# Editing a minibinder against a type 1 pili tip component

The target is a type 1 pili tip component from Gammaproteobacteria.

Target sequence: MNVKELIASWEKVRSDKQSETEFTLGLSKKDAARVEALVGLYPGMDRNQILSQLITTALDEVERQMPYKPGKKVVSFDELGDPLYEDIGLTPKYLKLLHQYSKQSDKSQHKQQTQ

Starting binder sequence: QRARRLVRHAIVLKLADDGRVFARLFVRPAGALPRDPNEHNFGFRSLEEARAYFAALGLAEPFARALRRLQ

In silico complex, binder last:
């Protein structure tokens, strides 16, 4: 291994995990006041961390509220041989889109990292 | 003991790319029809968290079966 290869290995270690995606959003005056009140109650917390954690919690609840919608197709059986049906609701579509956008985010991050 | 055997559980697992686990628990008491909508959704940060949660509910075997289907 030469010195150039050694430096490149250090850059690979430094290059992981700058994966946050930024969004710009407007809050109502009421919601902005709520966020600032939380920042005041927890002065060691970053405002963006508070917002990010609130969004994560809300997205988790959205996922939990996607109801199962049984289709006609049997995809598995329980331990007594009774069928489990394909979910034809929103969950399978959501997970497919989630997978798709996770790949897009990785690709964009990798391109920007070389610049 | 026989009533417990008539109450059936099934778990379906899906993995997200970021390591999160989506779990759906079906609860089938005695007399339940296969299409009855008795299901509960759960989100976990990892398979280990999901395993511990269902083990605490006495559902380790349905979880293990779901994990084998995932792999």
């Amino acid at each position: 291994m030469n010195v150039k290869e050694l430096i490149a290995s250090w850059e690979k270690v430094r290059s992981d995990k700058q994966s946050e995606t930024e969004f710009t959003l407007g809050l109502s005056k009421k919601d902005a006041a709520r966020v600032e009140a939380l920042v005041g109650l927890y002065p060691g917390m970053d405002r963006n961390q508070i917002l990010s954690q609130l969004i994560t919690t809300a997205l988790d609840e959205v996922e939990r509220q996607m109801p199962y919608k049984p289709g006609k197709k049997v995809v598995s059986f329980d331990e007594l041989g009774d069928p489990l049906y394909e979910d034809i609701g929103l969950t399978p579509k959501y997970l497919k889109l989630l997978h798709q956008y996770s790949k897009q985010s990785d690709k964009s991050q990798h391109k920007q990292q070389t610049q | 003991q026989r009533a417990r055997r008539l109450v059936r559980h099934a778990i379906v697992l899906k993995l997200a790319d970021d390591g999160r686990v989506f779990a759906r628990l079906f609860v089938r008491p005695a007399g339940a029809l296969p299409r009855d909508p008795n299901e509960h959704n759960f989100g976990f940060r990892s398979l280990e968290e999901a395993r511990a949660y269902f083990a605490a509910l006495g559902l380790a075997e349905p979880f293990a079966r779901a994990l084998r289907r995932l792999q």

Every structure and every effect on binding described here is computed, not measured in an experiment.

## Design 1: F22T/R69H

The binder's Phe22, on strand 2, rests against target Glu63, while its Arg69, on helix 3, hydrogen-bonds to target Ser76. What happens when both are shortened?

Result: Computed binding goes down sharply, and the starting design stays the running best. The variant cannot be placed reliably on the target. Lost aromatic surface or lost reach could be responsible.

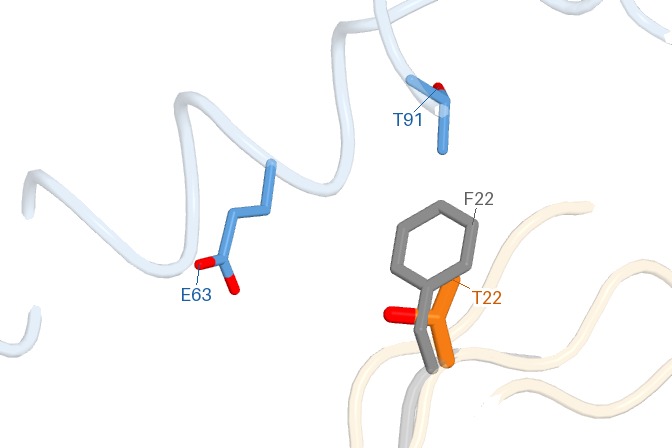
F22T is overlaid on the earlier pose near target Glu63 and Thr91, with the old side chain gray, the new one orange and target residues blue. In every panel, a dashed line is a polar contact in that particular model; a bond that most other predictions lack is treated as absent in the text.

## Design 2: R35L

From a binder loop, Arg35 hydrogen-bonds to the backbone of target Pro70 and Gly71 and lies against Pro70 and Tyr85. Can leucine stand in?

Result: Predicted binding is weaker, and the edit is dropped. The pose is uncertain, but leucine's side chain cannot donate hydrogen bonds, a likely explanation.

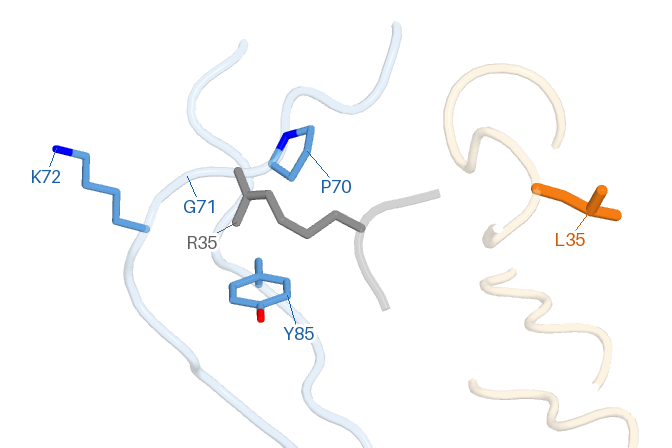
R35L is overlaid on the earlier pose beside target Pro70, Gly71 and Tyr85.

## Design 3: D17P

Asp17, in another binder loop, touches and hydrogen-bonds to target His99. How does a rigid proline fare here?

Result: This is a predicted loss, so the running best stands. Proline gives up the side-chain hydrogen bond, but without a dependable pose the cause stays open.

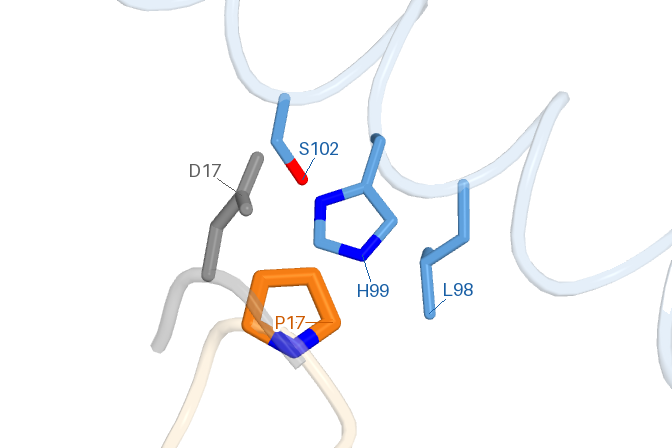
D17P is shown with target Leu98, His99 and Ser102.

## Design 4: R8N/E39K

The binder's Arg8, on strand 1, forms salt bridges with target Asp78 and Asp82 and touches Leu80. Its Glu39, on strand 3, meets target Tyr68. What follows from removing one charge and reversing the other?

Result: Predicted affinity is far lower, and neither edit is kept. No trustworthy pose emerges. Asparagine cannot replace the salt bridges, though Lys39 may share the blame.

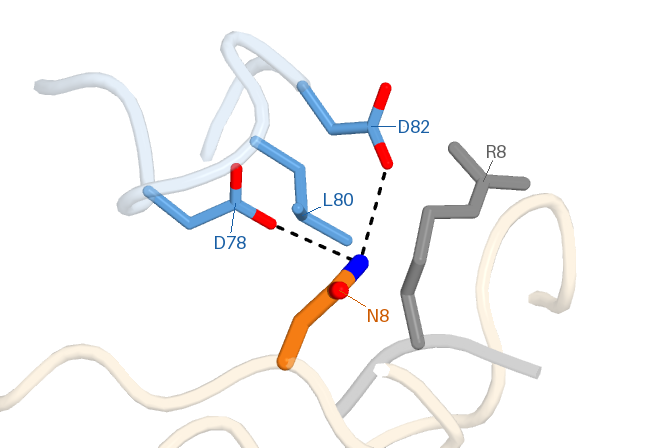
R8N is shown with target Asp78, Leu80 and Asp82.

## Design 5: A10H/F22E

Ala10, on binder strand 1, sits against target Asp78 and Leu84, and binder Phe22 against Glu63. Do these sites suit histidine and glutamate?

Result: The pair brings a large predicted loss and is discarded. The binding geometry is unresolved. Histidine may crowd its site, and glutamate may repel target Glu63.

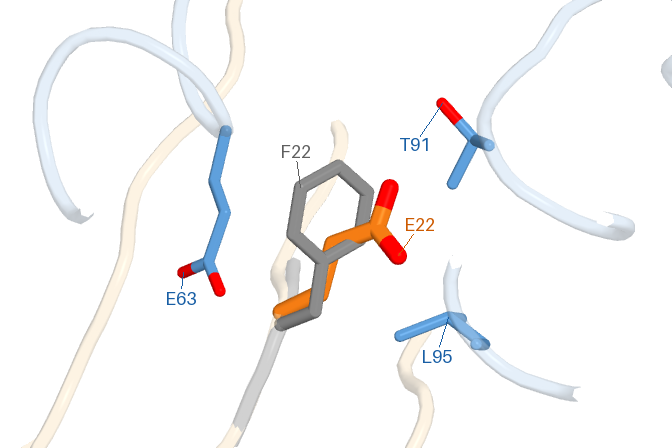
F22E is overlaid on the earlier pose near target Glu63, Thr91 and Leu95.

## Design 6: A10V/F22Q

The same binder residues, Ala10 by target Asp78 and Leu84 and Phe22 by Glu63, now become valine and glutamine. How do these uncharged replacements do?

Result: Computed binding goes down, leaving the running best unchanged. Placement is again doubtful. Neither edit adds charge, so extra bulk at 10 or the missing ring at 22 may matter.

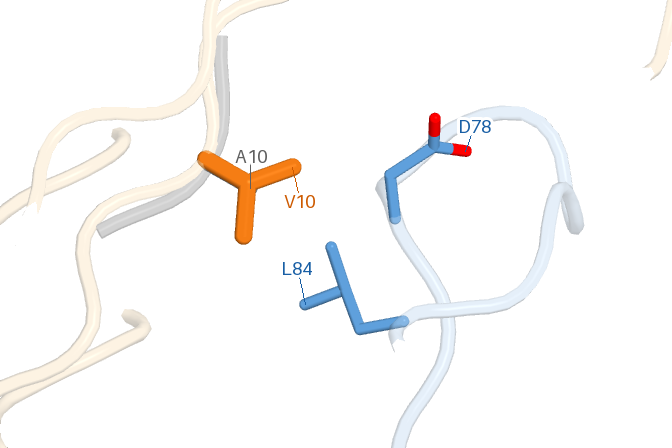
A10V is overlaid on the earlier pose beside target Asp78 and Leu84.

## Design 7: R20H/R24L

On binder strand 2, Arg20 pairs with target Glu63, while Arg24 pairs with Asp87 and leans on Tyr68. Can histidine and leucine take over?

Result: The pair is expected to hurt and is set aside. There is no reliable pose to inspect, but losing positive charge opposite acidic target residues is a plausible cause.

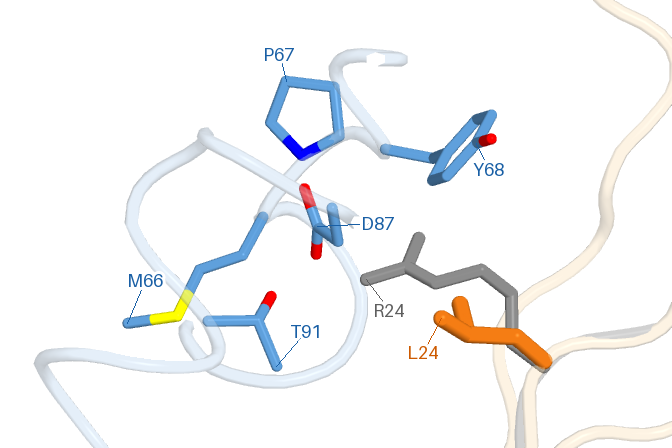
R24L is overlaid on the earlier pose near target Met66, Tyr68, Asp87 and Thr91.

## Design 8: P34A/E61S

The binder's loop residue Pro34 touches target Pro83, and its Glu61, on helix 3, lies near the like-charged target Glu79. What do alanine and serine bring?

Result: Predicted binding is weaker, and both edits are dropped. The pose is unclear. Any relief from repulsion may be outweighed by losing proline's packing and stiffness.

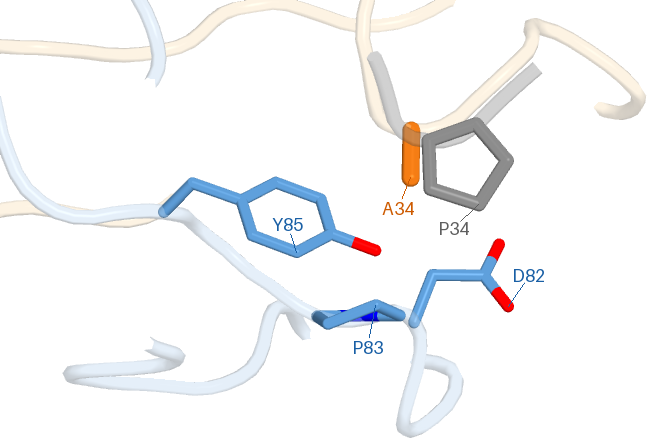
P34A is shown with target Asp82, Pro83 and Tyr85.

## Design 9: A10S

Binder Ala10, against target Asp78 and Leu84, gains just a hydroxyl. Does so small a change register?

Result: Predicted affinity is lower, so alanine stays. Although the pose is uncertain, a preference for a small, nonpolar residue would fit serine, valine and histidine alike.

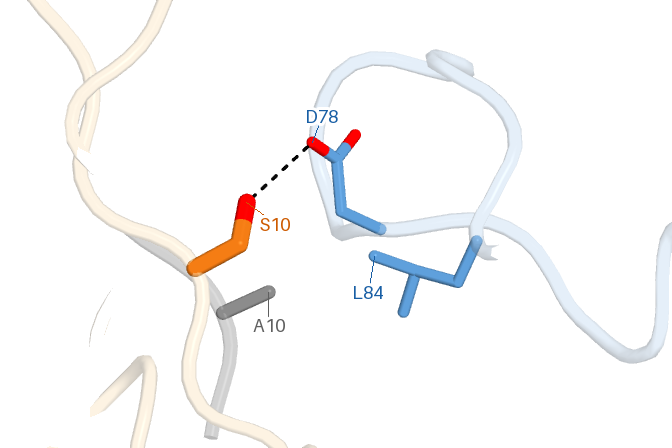
A10S is shown with target Asp78 and Leu84.

## Design 10: K14W/G43I

Lys14, on binder strand 1, touches target Leu95, while Gly43, on strand 3, makes no lasting contact. What do large hydrophobic side chains do here?

Result: Computed binding goes up, and this becomes the running best. Trp14 covers target Thr91 as well as Leu95, and Ile43 lies against Glu63 and Arg64. Both probably bury more of the target's helical surface, though their contributions cannot be separated.

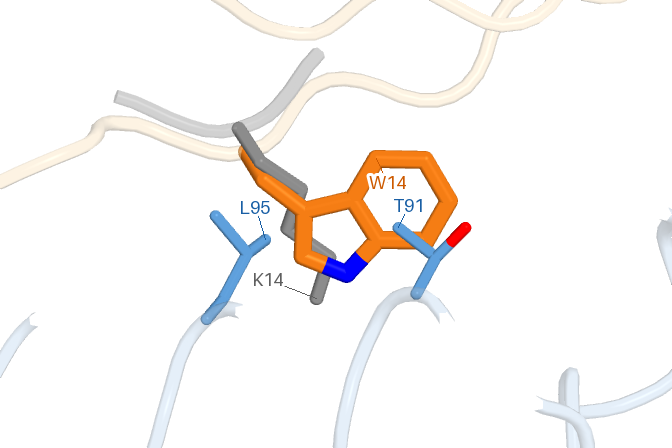
K14W is shown with target Thr91 and Leu95.

## Design 11: V7T/D17P

Val7, on binder strand 1, only grazes target Glu79, and binder Asp17 still hydrogen-bonds to His99. How do threonine and proline fare alongside Trp14 and Ile43?

Result: Predicted binding is stronger, and both edits join the running best. Thr7 remains marginal, while Pro17 nestles against target Leu98, His99 and Ser102. Binder Leu15 gains a backbone hydrogen bond to His99, and Ile43 loses touch with Glu63. Since D17P alone was a predicted loss, any benefit seems to depend on Thr7 or on the edits from design 10.

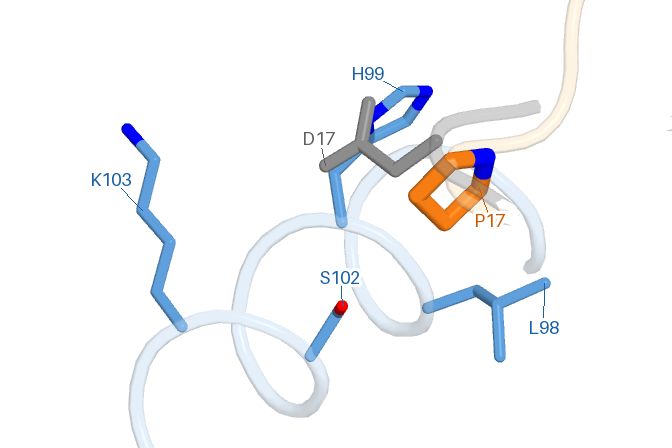
D17P is shown with target Leu98, His99, Ser102 and Lys103.

## Design 12: R8K

Binder Arg8 touches target Asp78 and Leu80 and forms salt bridges with Asp78 and Asp82. Is lysine's positive charge equivalent?

Result: The swap is a predicted loss, so arginine stays. Lys8 keeps Leu80 and Asp82 but loses Asp78, and contacts gained elsewhere do not compensate. Arginine's broad guanidinium group probably spans both acids better.

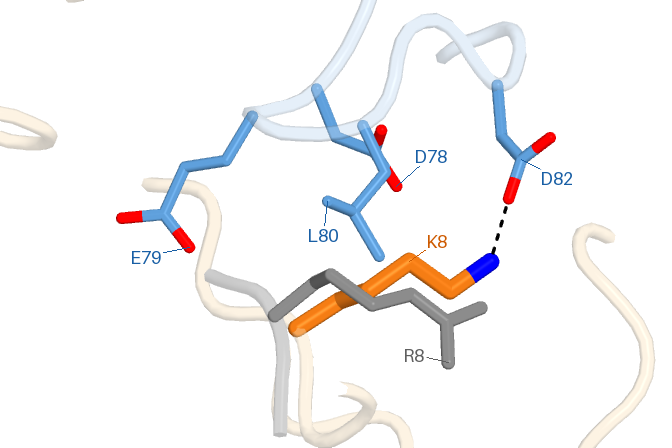
R8K is shown with target Asp78, Glu79, Leu80 and Asp82.

## Design 13: R24K

In the running best, binder Arg24 hydrogen-bonds to target Thr91 and the Met66 backbone, touches Tyr68 and pairs with Asp87. What does lysine do here?

Result: Predicted affinity is higher, and the edit is carried forward. Lys24 keeps Met66 and Tyr68 and rests on Thr91, giving up the Thr91 hydrogen bond and the salt bridge. Binder Arg8, Val12 and Trp14 newly reach target Glu79, Leu84 and Asp87, respectively, while Ala10 and Asn41 lose some contact. The slimmer side chain may let its neighbors settle more closely.

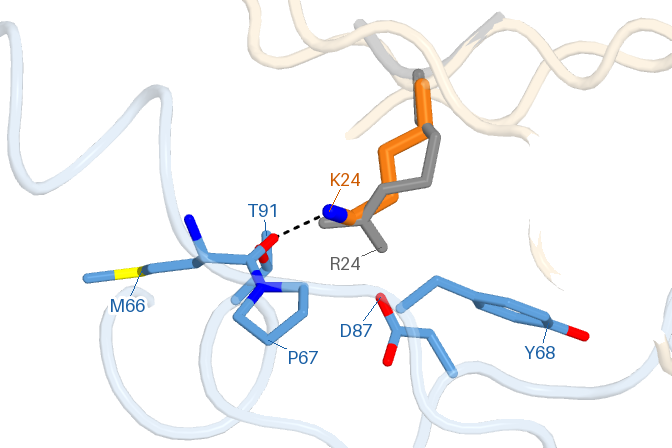
R24K is shown with target Met66, Tyr68, Asp87 and Thr91.

## Design 14: P34D/E39I

Binder Pro34 now touches target Asp82 and Pro83, while binder Glu39 lies on Tyr68 and hydrogen-bonds to its backbone. How do aspartate and isoleucine compare?

Result: Computed binding goes down, and neither is kept. Asp34 puts negative charge beside target Asp82, Ile39 loses the hydrogen bond, and binder Arg35 lets go of Pro70. Any of these could contribute.

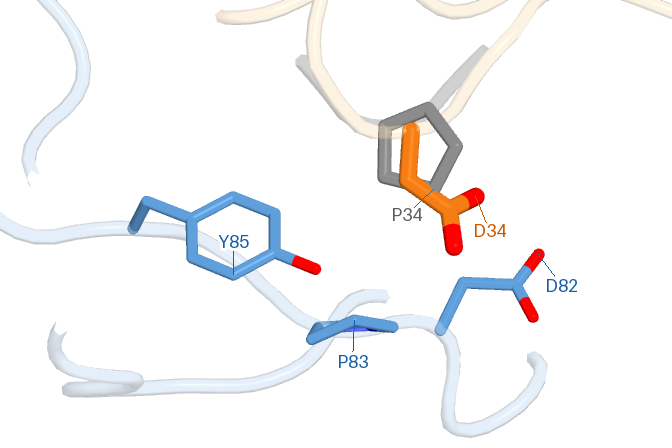
P34D is shown with target Asp82, Pro83 and Tyr85.

## Design 15: R51E

Arg51, on binder helix 2, has no persistent contact with the target. Does reversing its charge matter?

Result: Predicted binding is about the same, and the running best is retained. Glu51 also stays clear of the target, which probably explains the indifference.

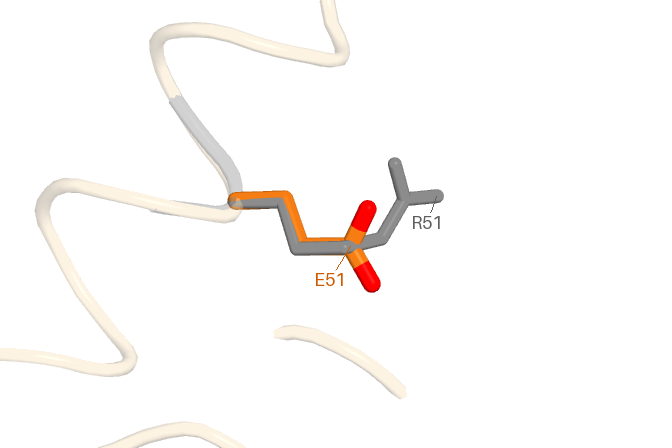
R51E is shown with no target residue close enough to draw.

## Design 16: P17I/R20G

Binder Pro17 rests on target Leu98, His99 and Ser102, and binder Arg20 now forms salt bridges with Asp60 and Glu63. What happens with isoleucine and glycine?

Result: Predicted affinity is much lower, and the pair is rejected. Ile17 touches the same target residues, but Gly20 loses its salt bridges, and binder Phe22 slips off Tyr94. The missing arginine is the likelier cause, though losing proline's rigidity may also count.

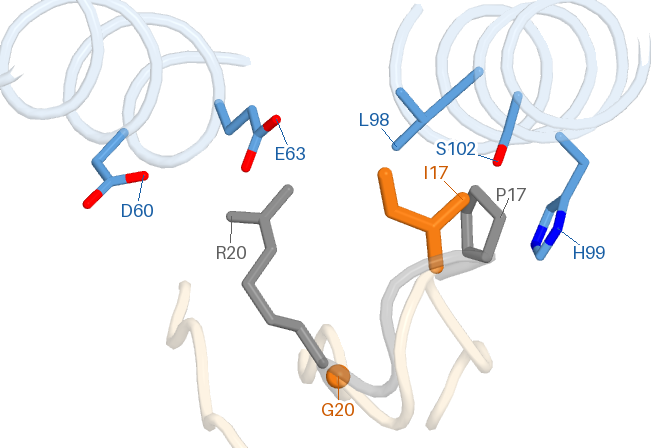
P17I/R20G is shown with target Asp60, Glu63, Leu98, His99 and Ser102.

## What this target wants

The overall best is design 13, carrying V7T/K14W/D17P/R24K/G43I. Its predicted binding is far stronger than the starting design's, and its interface is modelled with confidence.

Final binder sequence: QRARRLTRHAIVLWLAPDGRVFAKLFVRPAGALPRDPNEHNFIFRSLEEARAYFAALGLAEPFARALRRLQ

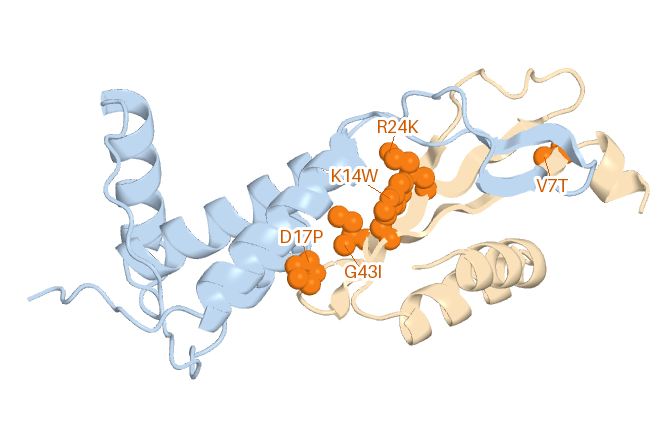
The final complex shows the target in pale blue and the binder in pale orange, with side chains that differ from the start as orange spheres.

The predictions favor long, positive binder side chains at the target's polar sites: Arg8 at Asp78 and Asp82, Arg20 at Asp60 and Glu63, and Arg35 at the backbone of Pro70 and Gly71. At position 24, beside target Met66 and Tyr68, they prefer lysine to arginine.

They also favor nonpolar cover on the target's helices, with binder Trp14 on Thr91 and Leu95, Phe22 on Glu63, Tyr94 and Leu95, and Ile43 on Glu63 and Arg64. Pro17 suits the patch around target His99, but only in combination with other edits. Binder position 10, against target Leu84, appears to need alanine's small, nonpolar side chain. Binder Phe26 and Arg28 also make contact but were never varied.

Changes expected to hurt include replacing the binder's Arg8, Arg35 or Ala10. On the weaker evidence of paired edits, the predictions also argue against removing its Arg20, Phe22 or Pro34, and against placing an acid beside target Glu63 or Asp82.